User: The target is an archaeal CopG family transcriptional regulator: MGTNINVTLPDMIASYLKRKSKEEYLPISAIARKYIARGVTEELIIEYHRKGYSISRISENIDVPIARVMDVLSRLDEESDVEKTLEEIEINSSD

The starting binder is an antibody Fv: VH: EVQLQESGPSLVKPSQTLSLTCSVTGDSILDTYRNWIRKFPGNKLEYMGYIYFTGRTYYNPSLESRISITRDTSKNQYYLQLNSVTTEDTATYFCARPGFSDDETYWGQGTTLTVSS VL: QAVVTQESALTTSPGETVTLTCRSSTGAVTTSDYVNWVQEKPDHLFTGLIGGTTNRLPGVPARFSGSLIGDKAALTITGAQTEDEAIYFCALRYGPYWVFGGGTKLTVL

Predicted complex (target, then binder):
Amino acid sequence: MGTNINVTLPDMIASYLKRKSKEEYLPISAIARKYIARGVTEELIIEYHRKGYSISRISENIDVPIARVMDVLSRLDEESDVEKTLEEIEINSSD
Amino acid sequence: EVQLQESGPSLVKPSQTLSLTCSVTGDSILDTYRNWIRKFPGNKLEYMGYIYFTGRTYYNPSLESRISITRDTSKNQYYLQLNSVTTEDTATYFCARPGFSDDETYWGQGTTLTVSS
Amino acid sequence: QAVVTQESALTTSPGETVTLTCRSSTGAVTTSDYVNWVQEKPDHLFTGLIGGTTNRLPGVPARFSGSLIGDKAALTITGAQTEDEAIYFCALRYGPYWVFGGGTKLTVL
């Protein structure tokens, strides 16, 4: 019992999905479902993290491996480093 | 049941290095941010910093030149090192986890450190 | 640098309702500040009361509640008890770190 959703994709994204469909020998819809599921899972992990849930609680709540949760949060943590570095540059440039 | 317990010396001389251990049971130290907080005489609390499972640390700017937070995953422990202490570092030190939500807040019992010559 | 301000002391009586406040120097307190309320009793006995601004932690009596009132965070004790005599700290999340208020000493007479 799935739900059909119609979307218009930017040409760059549509072209990428078409290429991946050919490379993997899978329908474009299967490729699209894979990336959508990955993206939604990552957003759910981030939402739980911002609510203060631990890694093990996130893993349990959305039924994904701890390693996957750690991978997503590690990438999020790297993004915070970039923001901190930019903030430090702005402070130092106030000379 | 998650428990945090601080350990270390109760007395340190000025200019020495304070080293404290937080032992965690019932939870992996990689599972969330691991924090150090201290309470001064006169009831002021100060957030000192954290270590995250990635190894990234954050230190309060007032302490950044003197503080180091490290961990040993195999022992499920994390550590505070504070260099060049003065009498102003006399405080009760806590390993703790301030909560973002309703079920993840824990405080250790605290360990009192006196810095005196 | 952010400063978190609390009343230094408040006095109440058993059965009365008392509200402690927590103000930020950087502006209005919102749910994005993830306000914590912590109770300290003698011998450094710290007990978490409220996390995430409004969320009562497990085992905390129902008389404790967290909220936002105007520009401030608030801890309300509805029907104060003599055992509620303690020091109450709030903490706000600022970027990568937490900032604590100076604490409110609550006396229950």

Where do they meet?

Reply: At target residues H49 to R57, a short loop with its flanking helices, and along a helical face from M70 to D81. Binder residues carry H: or L: for the heavy or light chain, each numbered sequentially; target residues have no prefix. Every structure and outcome here is computed, not measured.

User: Does H:D31→N/H:R97→Y strengthen, weaken or preserve binding?

Reply: Preserves it, by this estimate, so the start remains the working design. In CDR-H1, the similarly shaped asparagine keeps hydrogen bonds to I55 and S56 but loses the one to S54. Position H:97 only grazes the target either way, and H:F53 loses contact with S74.

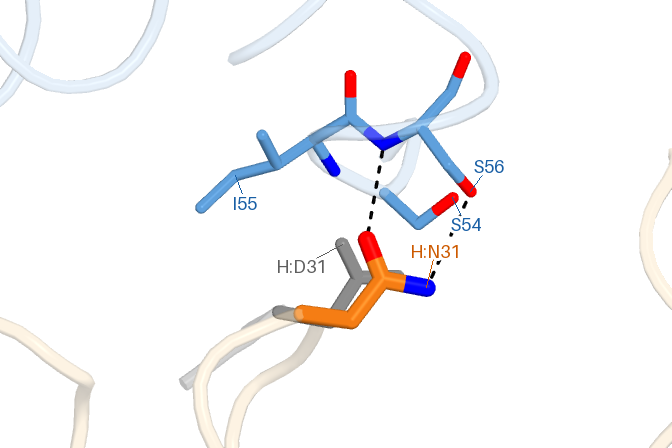
H:D31→N beside S54, I55 and S56, with the old side chain gray, the new one orange and target residues blue. Dashes in these pictures mark polar contacts in a single prediction; a bond that most other predictions lack is treated as absent in the text.

User: Categorise H:Y52→T/H:S101→Q: affinity-enhancing, reducing or neutral.

Reply: Sharply reducing, as predicted, with no reliable pose. H:Y52 in CDR-H2 rests against H49, which a short threonine may not reach. H:S101 in CDR-H3 has no stable contact to lose, though glutamine adds bulk.

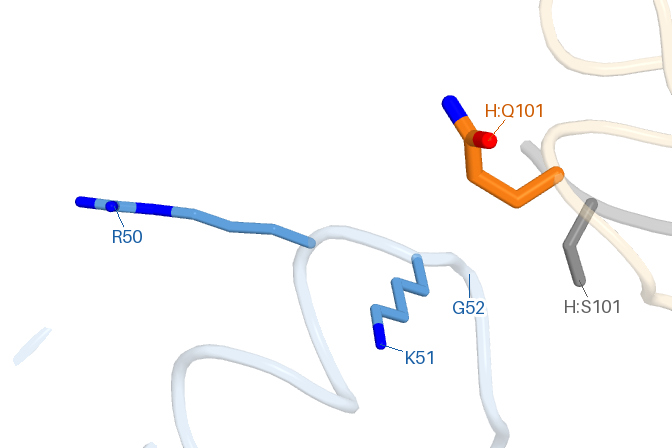
H:S101→Q near R50, K51 and G52, overlaid on the earlier pose.

User: Does H:F53→W/H:F100→I loosen the hold on the target?

Reply: Yes, the predicted hold is far weaker, and the placement becomes uncertain. H:F53 sits against I55, M70, L73 and S74, a mostly hydrophobic patch where tryptophan may be too large. Isoleucine also replaces the ring lying on G52, so either mutation could be responsible.

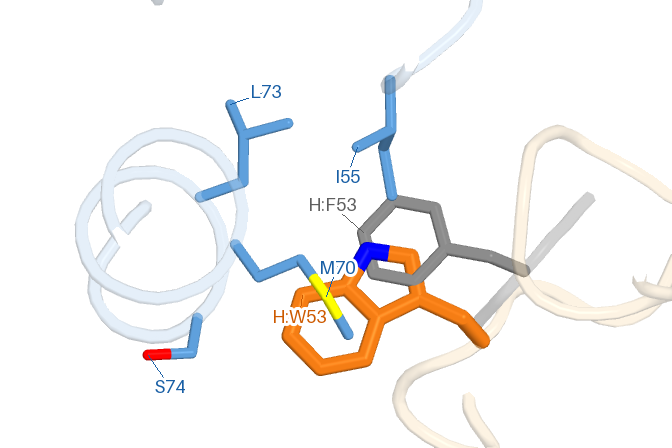
H:F53→W with I55, M70, L73 and S74.

User: Where does H:F53→Y/H:F100→Y land relative to the working design?

Reply: Far below it, with no dependable model of the complex. Each ring gains only a hydroxyl, but burying that polar group against I55, M70 and L73 could be costly. The change beside G52 may also contribute.

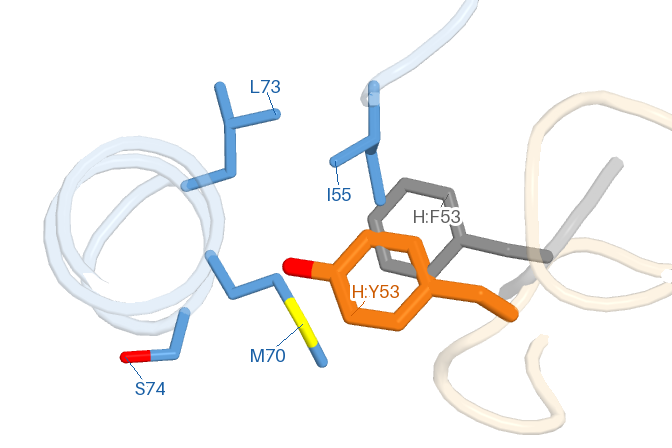
H:F53→Y with I55, M70, L73 and S74.

User: Say whether H:R56→K/H:Y58→M hurts or helps binding.

Reply: Neither, by prediction, and it is not kept. H:R56 in CDR-H2 forms salt bridges with D77 and D81, whereas lysine finds no lasting partner. The pose shifts, and methionine packs against V82 and E83 where tyrosine had no stable contact, perhaps offsetting the loss.

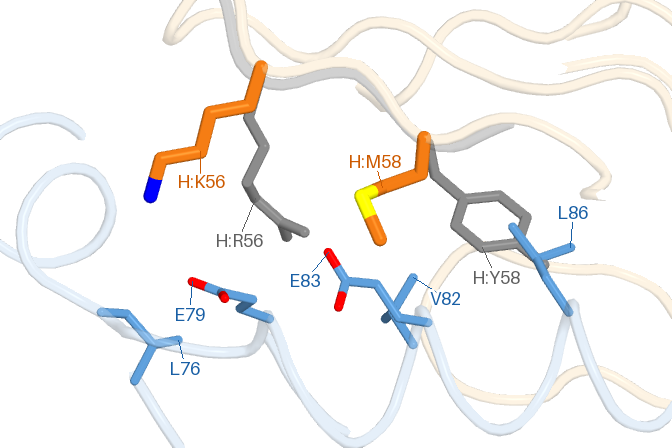
H:R56→K/H:Y58→M near L76, E79, V82, E83 and L86, with the old binder overlaid on the new pose.

User: What is your estimate for H:D31→L/H:Y33→D?

Reply: Much weaker predicted binding, without a trustworthy pose. Leucine cannot make the side-chain hydrogen bonds that H:D31 offers S54 and S56, and aspartate removes the CDR-H1 ring that leans on H49. Both losses plausibly matter.

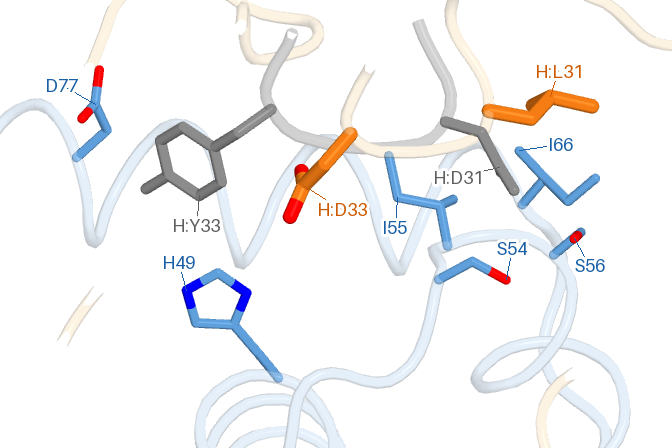
H:D31→L/H:Y33→D with H49, S54, I55, S56, I66 and D77.

User: How would you classify H:D31→G/H:F53→Y?

Reply: Strongly affinity-reducing in the model, which cannot place the binder with confidence. Glycine leaves no side chain for the target's serines, and tyrosine again brings a hydroxyl to the hydrophobic patch.

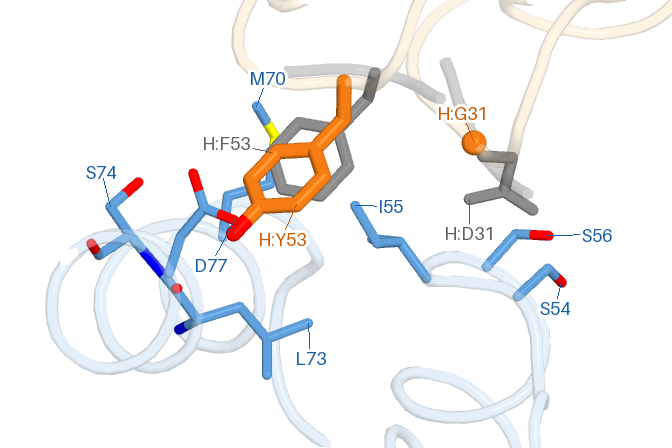
H:D31→G/H:F53→Y with S54, I55, S56, M70, L73, S74 and D77.

User: Does H:F53→Y/L:Y34→N reduce the hold?

Reply: Yes, greatly, by prediction, and no clear pose emerges. L:Y34 in CDR-L1 only brushes R50, so it has little direct contact to lose. H:F53→Y has now fared badly with three different partners, making it the likelier cause, though it is never tested alone.

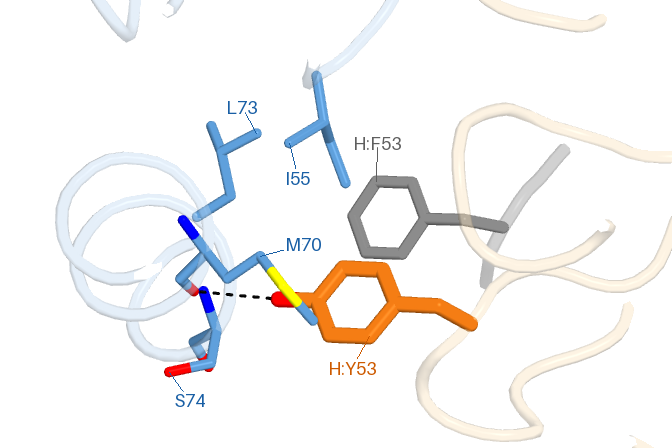
H:F53→Y against I55, M70, L73 and S74.

User: Where does H:D31→V/H:T54→L land?

Reply: Far below the working design, with its position unresolved. H:T54 in CDR-H2 packs against S74 and D77 and hydrogen-bonds to D77. Both mutations put hydrocarbon where polar side chains meet polar partners, which probably suits neither spot.

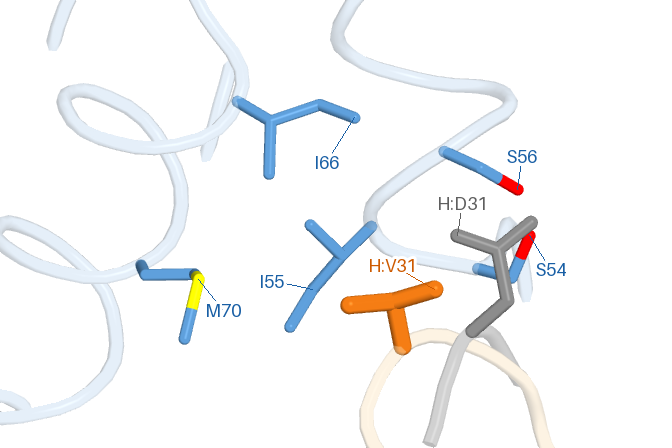
H:D31→V with S54, I55, S56, I66 and M70.

User: Does H:D31→N/H:S101→G hurt or help?

Reply: It helps predicted binding and becomes the working design. Asparagine again hydrogen-bonds to I55 and S56, and H:F53 again loses S74. Glycine lightly touches K51 and Y53, where serine had no stable contact. The earlier design with H:N31 was level, hinting that glycine lets CDR-H3 settle closer, but neither mutation is isolated.

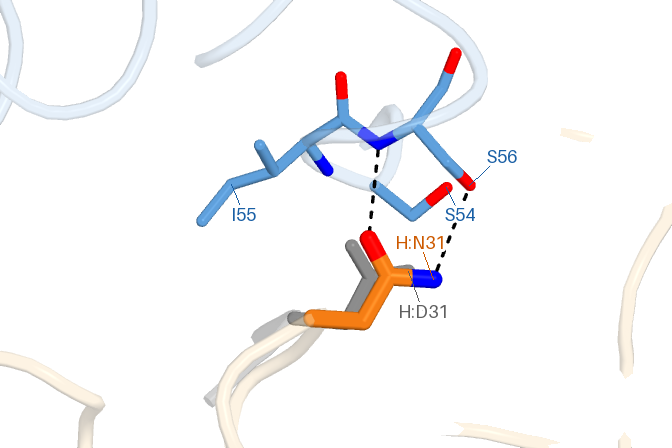
H:D31→N with S54, I55 and S56.

User: Is binding strengthened, weakened or preserved by H:Y33→H/H:F53→L?

Reply: Weakened, by this estimate. Histidine only skims H49, where tyrosine packed against it. Leucine still covers I55, M70 and L73 and adds S74, but the pose shifts. H:T54 trades its D77 contacts for S74, and H:R56 loses a hydrogen bond to the D77 backbone. The original rings may help align CDR-H2 with the helix.

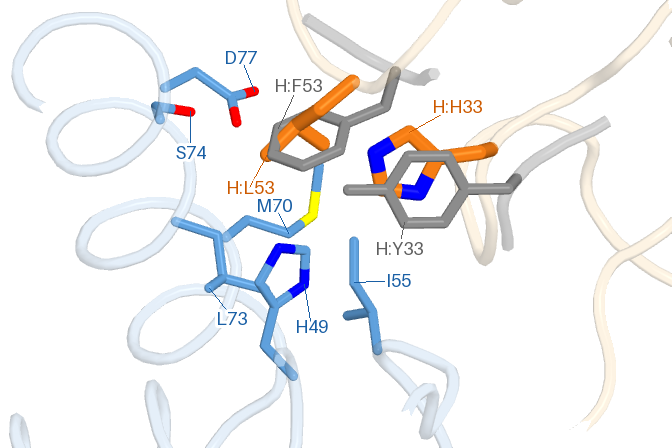
H:Y33→H/H:F53→L with H49, I55, M70, L73, S74 and D77.

User: Which category fits H:Y52→D/H:R56→I?

Reply: Heavily affinity-reducing, as computed, with no credible pose. Aspartate removes a ring from H49, while isoleucine can neither pair with the charges of D77 and D81 nor hydrogen-bond to the D77 backbone through its side chain.

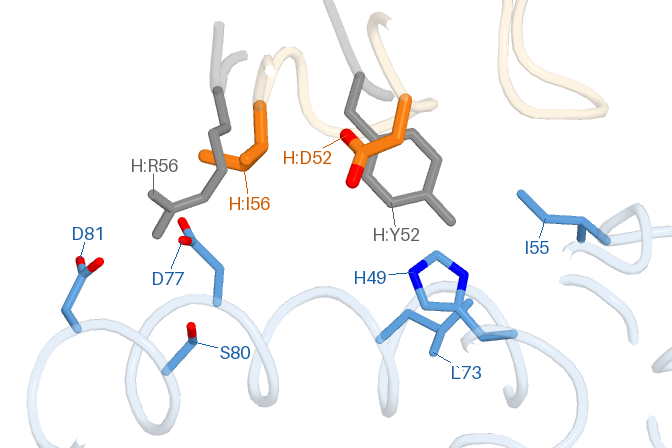
H:Y52→D/H:R56→I with H49, I55, L73, D77, S80 and D81.

User: Is the hold reduced by H:Y52→S/L:R93→E?

Reply: Yes, the predicted hold drops steeply, and the pose is uncertain. Serine is another small substitute for the ring on H49. L:R93 in CDR-L3 hydrogen-bonds to the R50 backbone, presumably its carbonyl, to which glutamate cannot donate. Either loss might explain the drop.

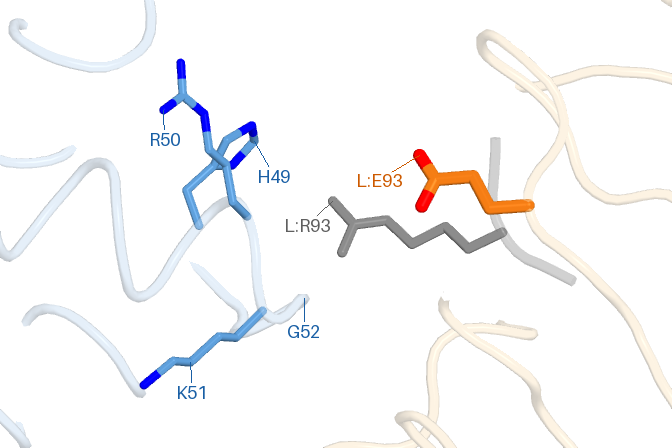
L:R93→E near H49, R50, K51 and G52, overlaid on the earlier pose.

User: Where does H:R56→M/L:Y34→M fall against the working design?

Reply: Below it. Methionine at H:56 still packs on D77 but gives up the salt bridges and hydrogen bond. L:Y34, which now rests on K51, is replaced by a side chain that just grazes it. A new hydrogen bond from H:D103 to S54 apparently does not compensate.

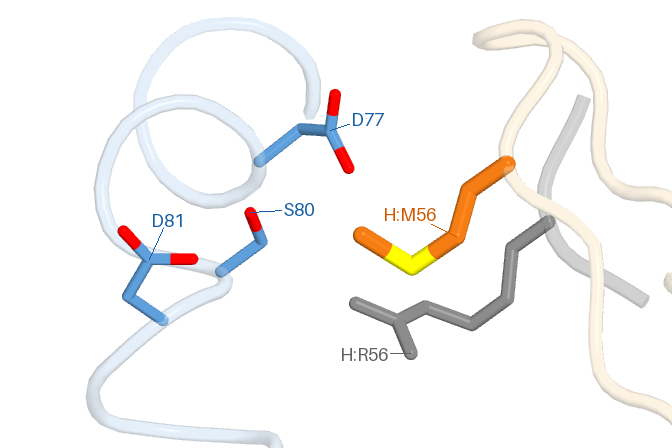
H:R56→M with D77, S80 and D81.

User: Say whether H:F100→G/L:P96→A hurts or helps.

Reply: It helps, by prediction, and becomes the working design. Losing the ring leaves only slight contact between H:100 and K51 and G52, but H:G101 gains backbone hydrogen bonds to G52 and Y53, and H:L30 now packs on M70. A second glycine may let CDR-H3 lie closer to the target loop. L:96 has no stable target contact either way, though an indirect effect is possible.

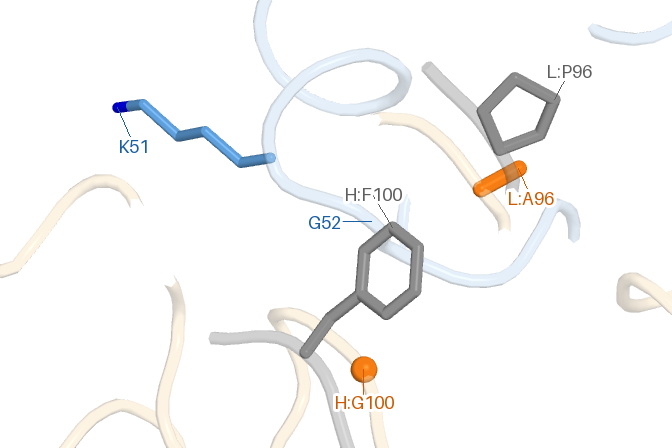
H:F100→G/L:P96→A, with K51 and G52.

User: What do you estimate for H:E104→R/L:A96→P?

Reply: Weaker predicted binding. H:E104 in CDR-H3 forms a salt bridge with R57; arginine still packs there but sets two positive charges together. Repulsion is the likely explanation, although the restored proline, still without stable target contact, could contribute.

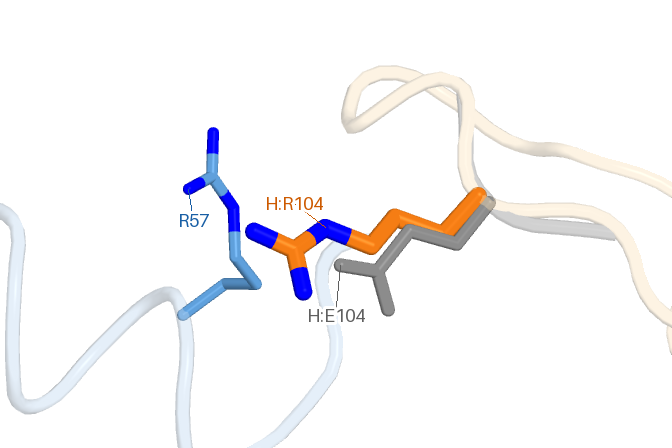
H:E104→R beside R57.

User: Which design comes out best overall?

Reply: The one carrying H:D31→N/H:F100→G/H:S101→G/L:P96→A. It is predicted to bind far better than the start, with moderate confidence in its interface.

Its sequence is: VH: EVQLQESGPSLVKPSQTLSLTCSVTGDSILNTYRNWIRKFPGNKLEYMGYIYFTGRTYYNPSLESRISITRDTSKNQYYLQLNSVTTEDTATYFCARPGGGDDETYWGQGTTLTVSS VL: QAVVTQESALTTSPGETVTLTCRSSTGAVTTSDYVNWVQEKPDHLFTGLIGGTTNRLPGVPARFSGSLIGDKAALTITGAQTEDEAIYFCALRYGAYWVFGGGTKLTVL

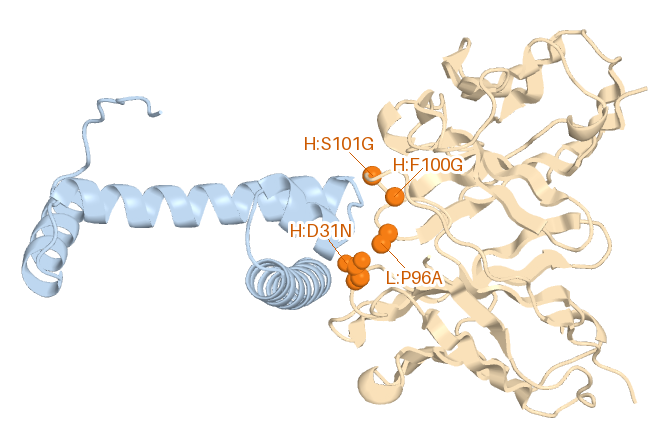
The final complex, with the target pale blue, the binder pale orange and side chains that differ from the start as orange spheres.

User: What does this target want from a binder?

Reply: The predictions favor phenylalanine at H:53 against I55, M70 and L73, with H:L30 also on M70, and tyrosines at H:33 and H:52 against H49. They favor small polar side chains at H:31 and H:54: asparagine or aspartate beside S56, and threonine beside D77.

Along the K51 to Y53 stretch, they favor close backbone contact from a CDR-H3 with glycines at H:100 and H:101, next to H:D102 hydrogen-bonding with S54. L:Y34 and L:R93 support this by contacting K51 and the R50 backbone. Opposite charges complete the interface, with H:E104 facing R57 and H:R56 facing D77 and D81, although a shifted pose with H:K56 and H:M58 holds level without the latter bridges.

Bearing in mind that every mutation is tested in a pair, the predictions argue against tyrosine or tryptophan at H:53, small replacements for the rings on H49, hydrophobic side chains at H:31, H:54 or H:56, and charge reversals at H:104 or L:93.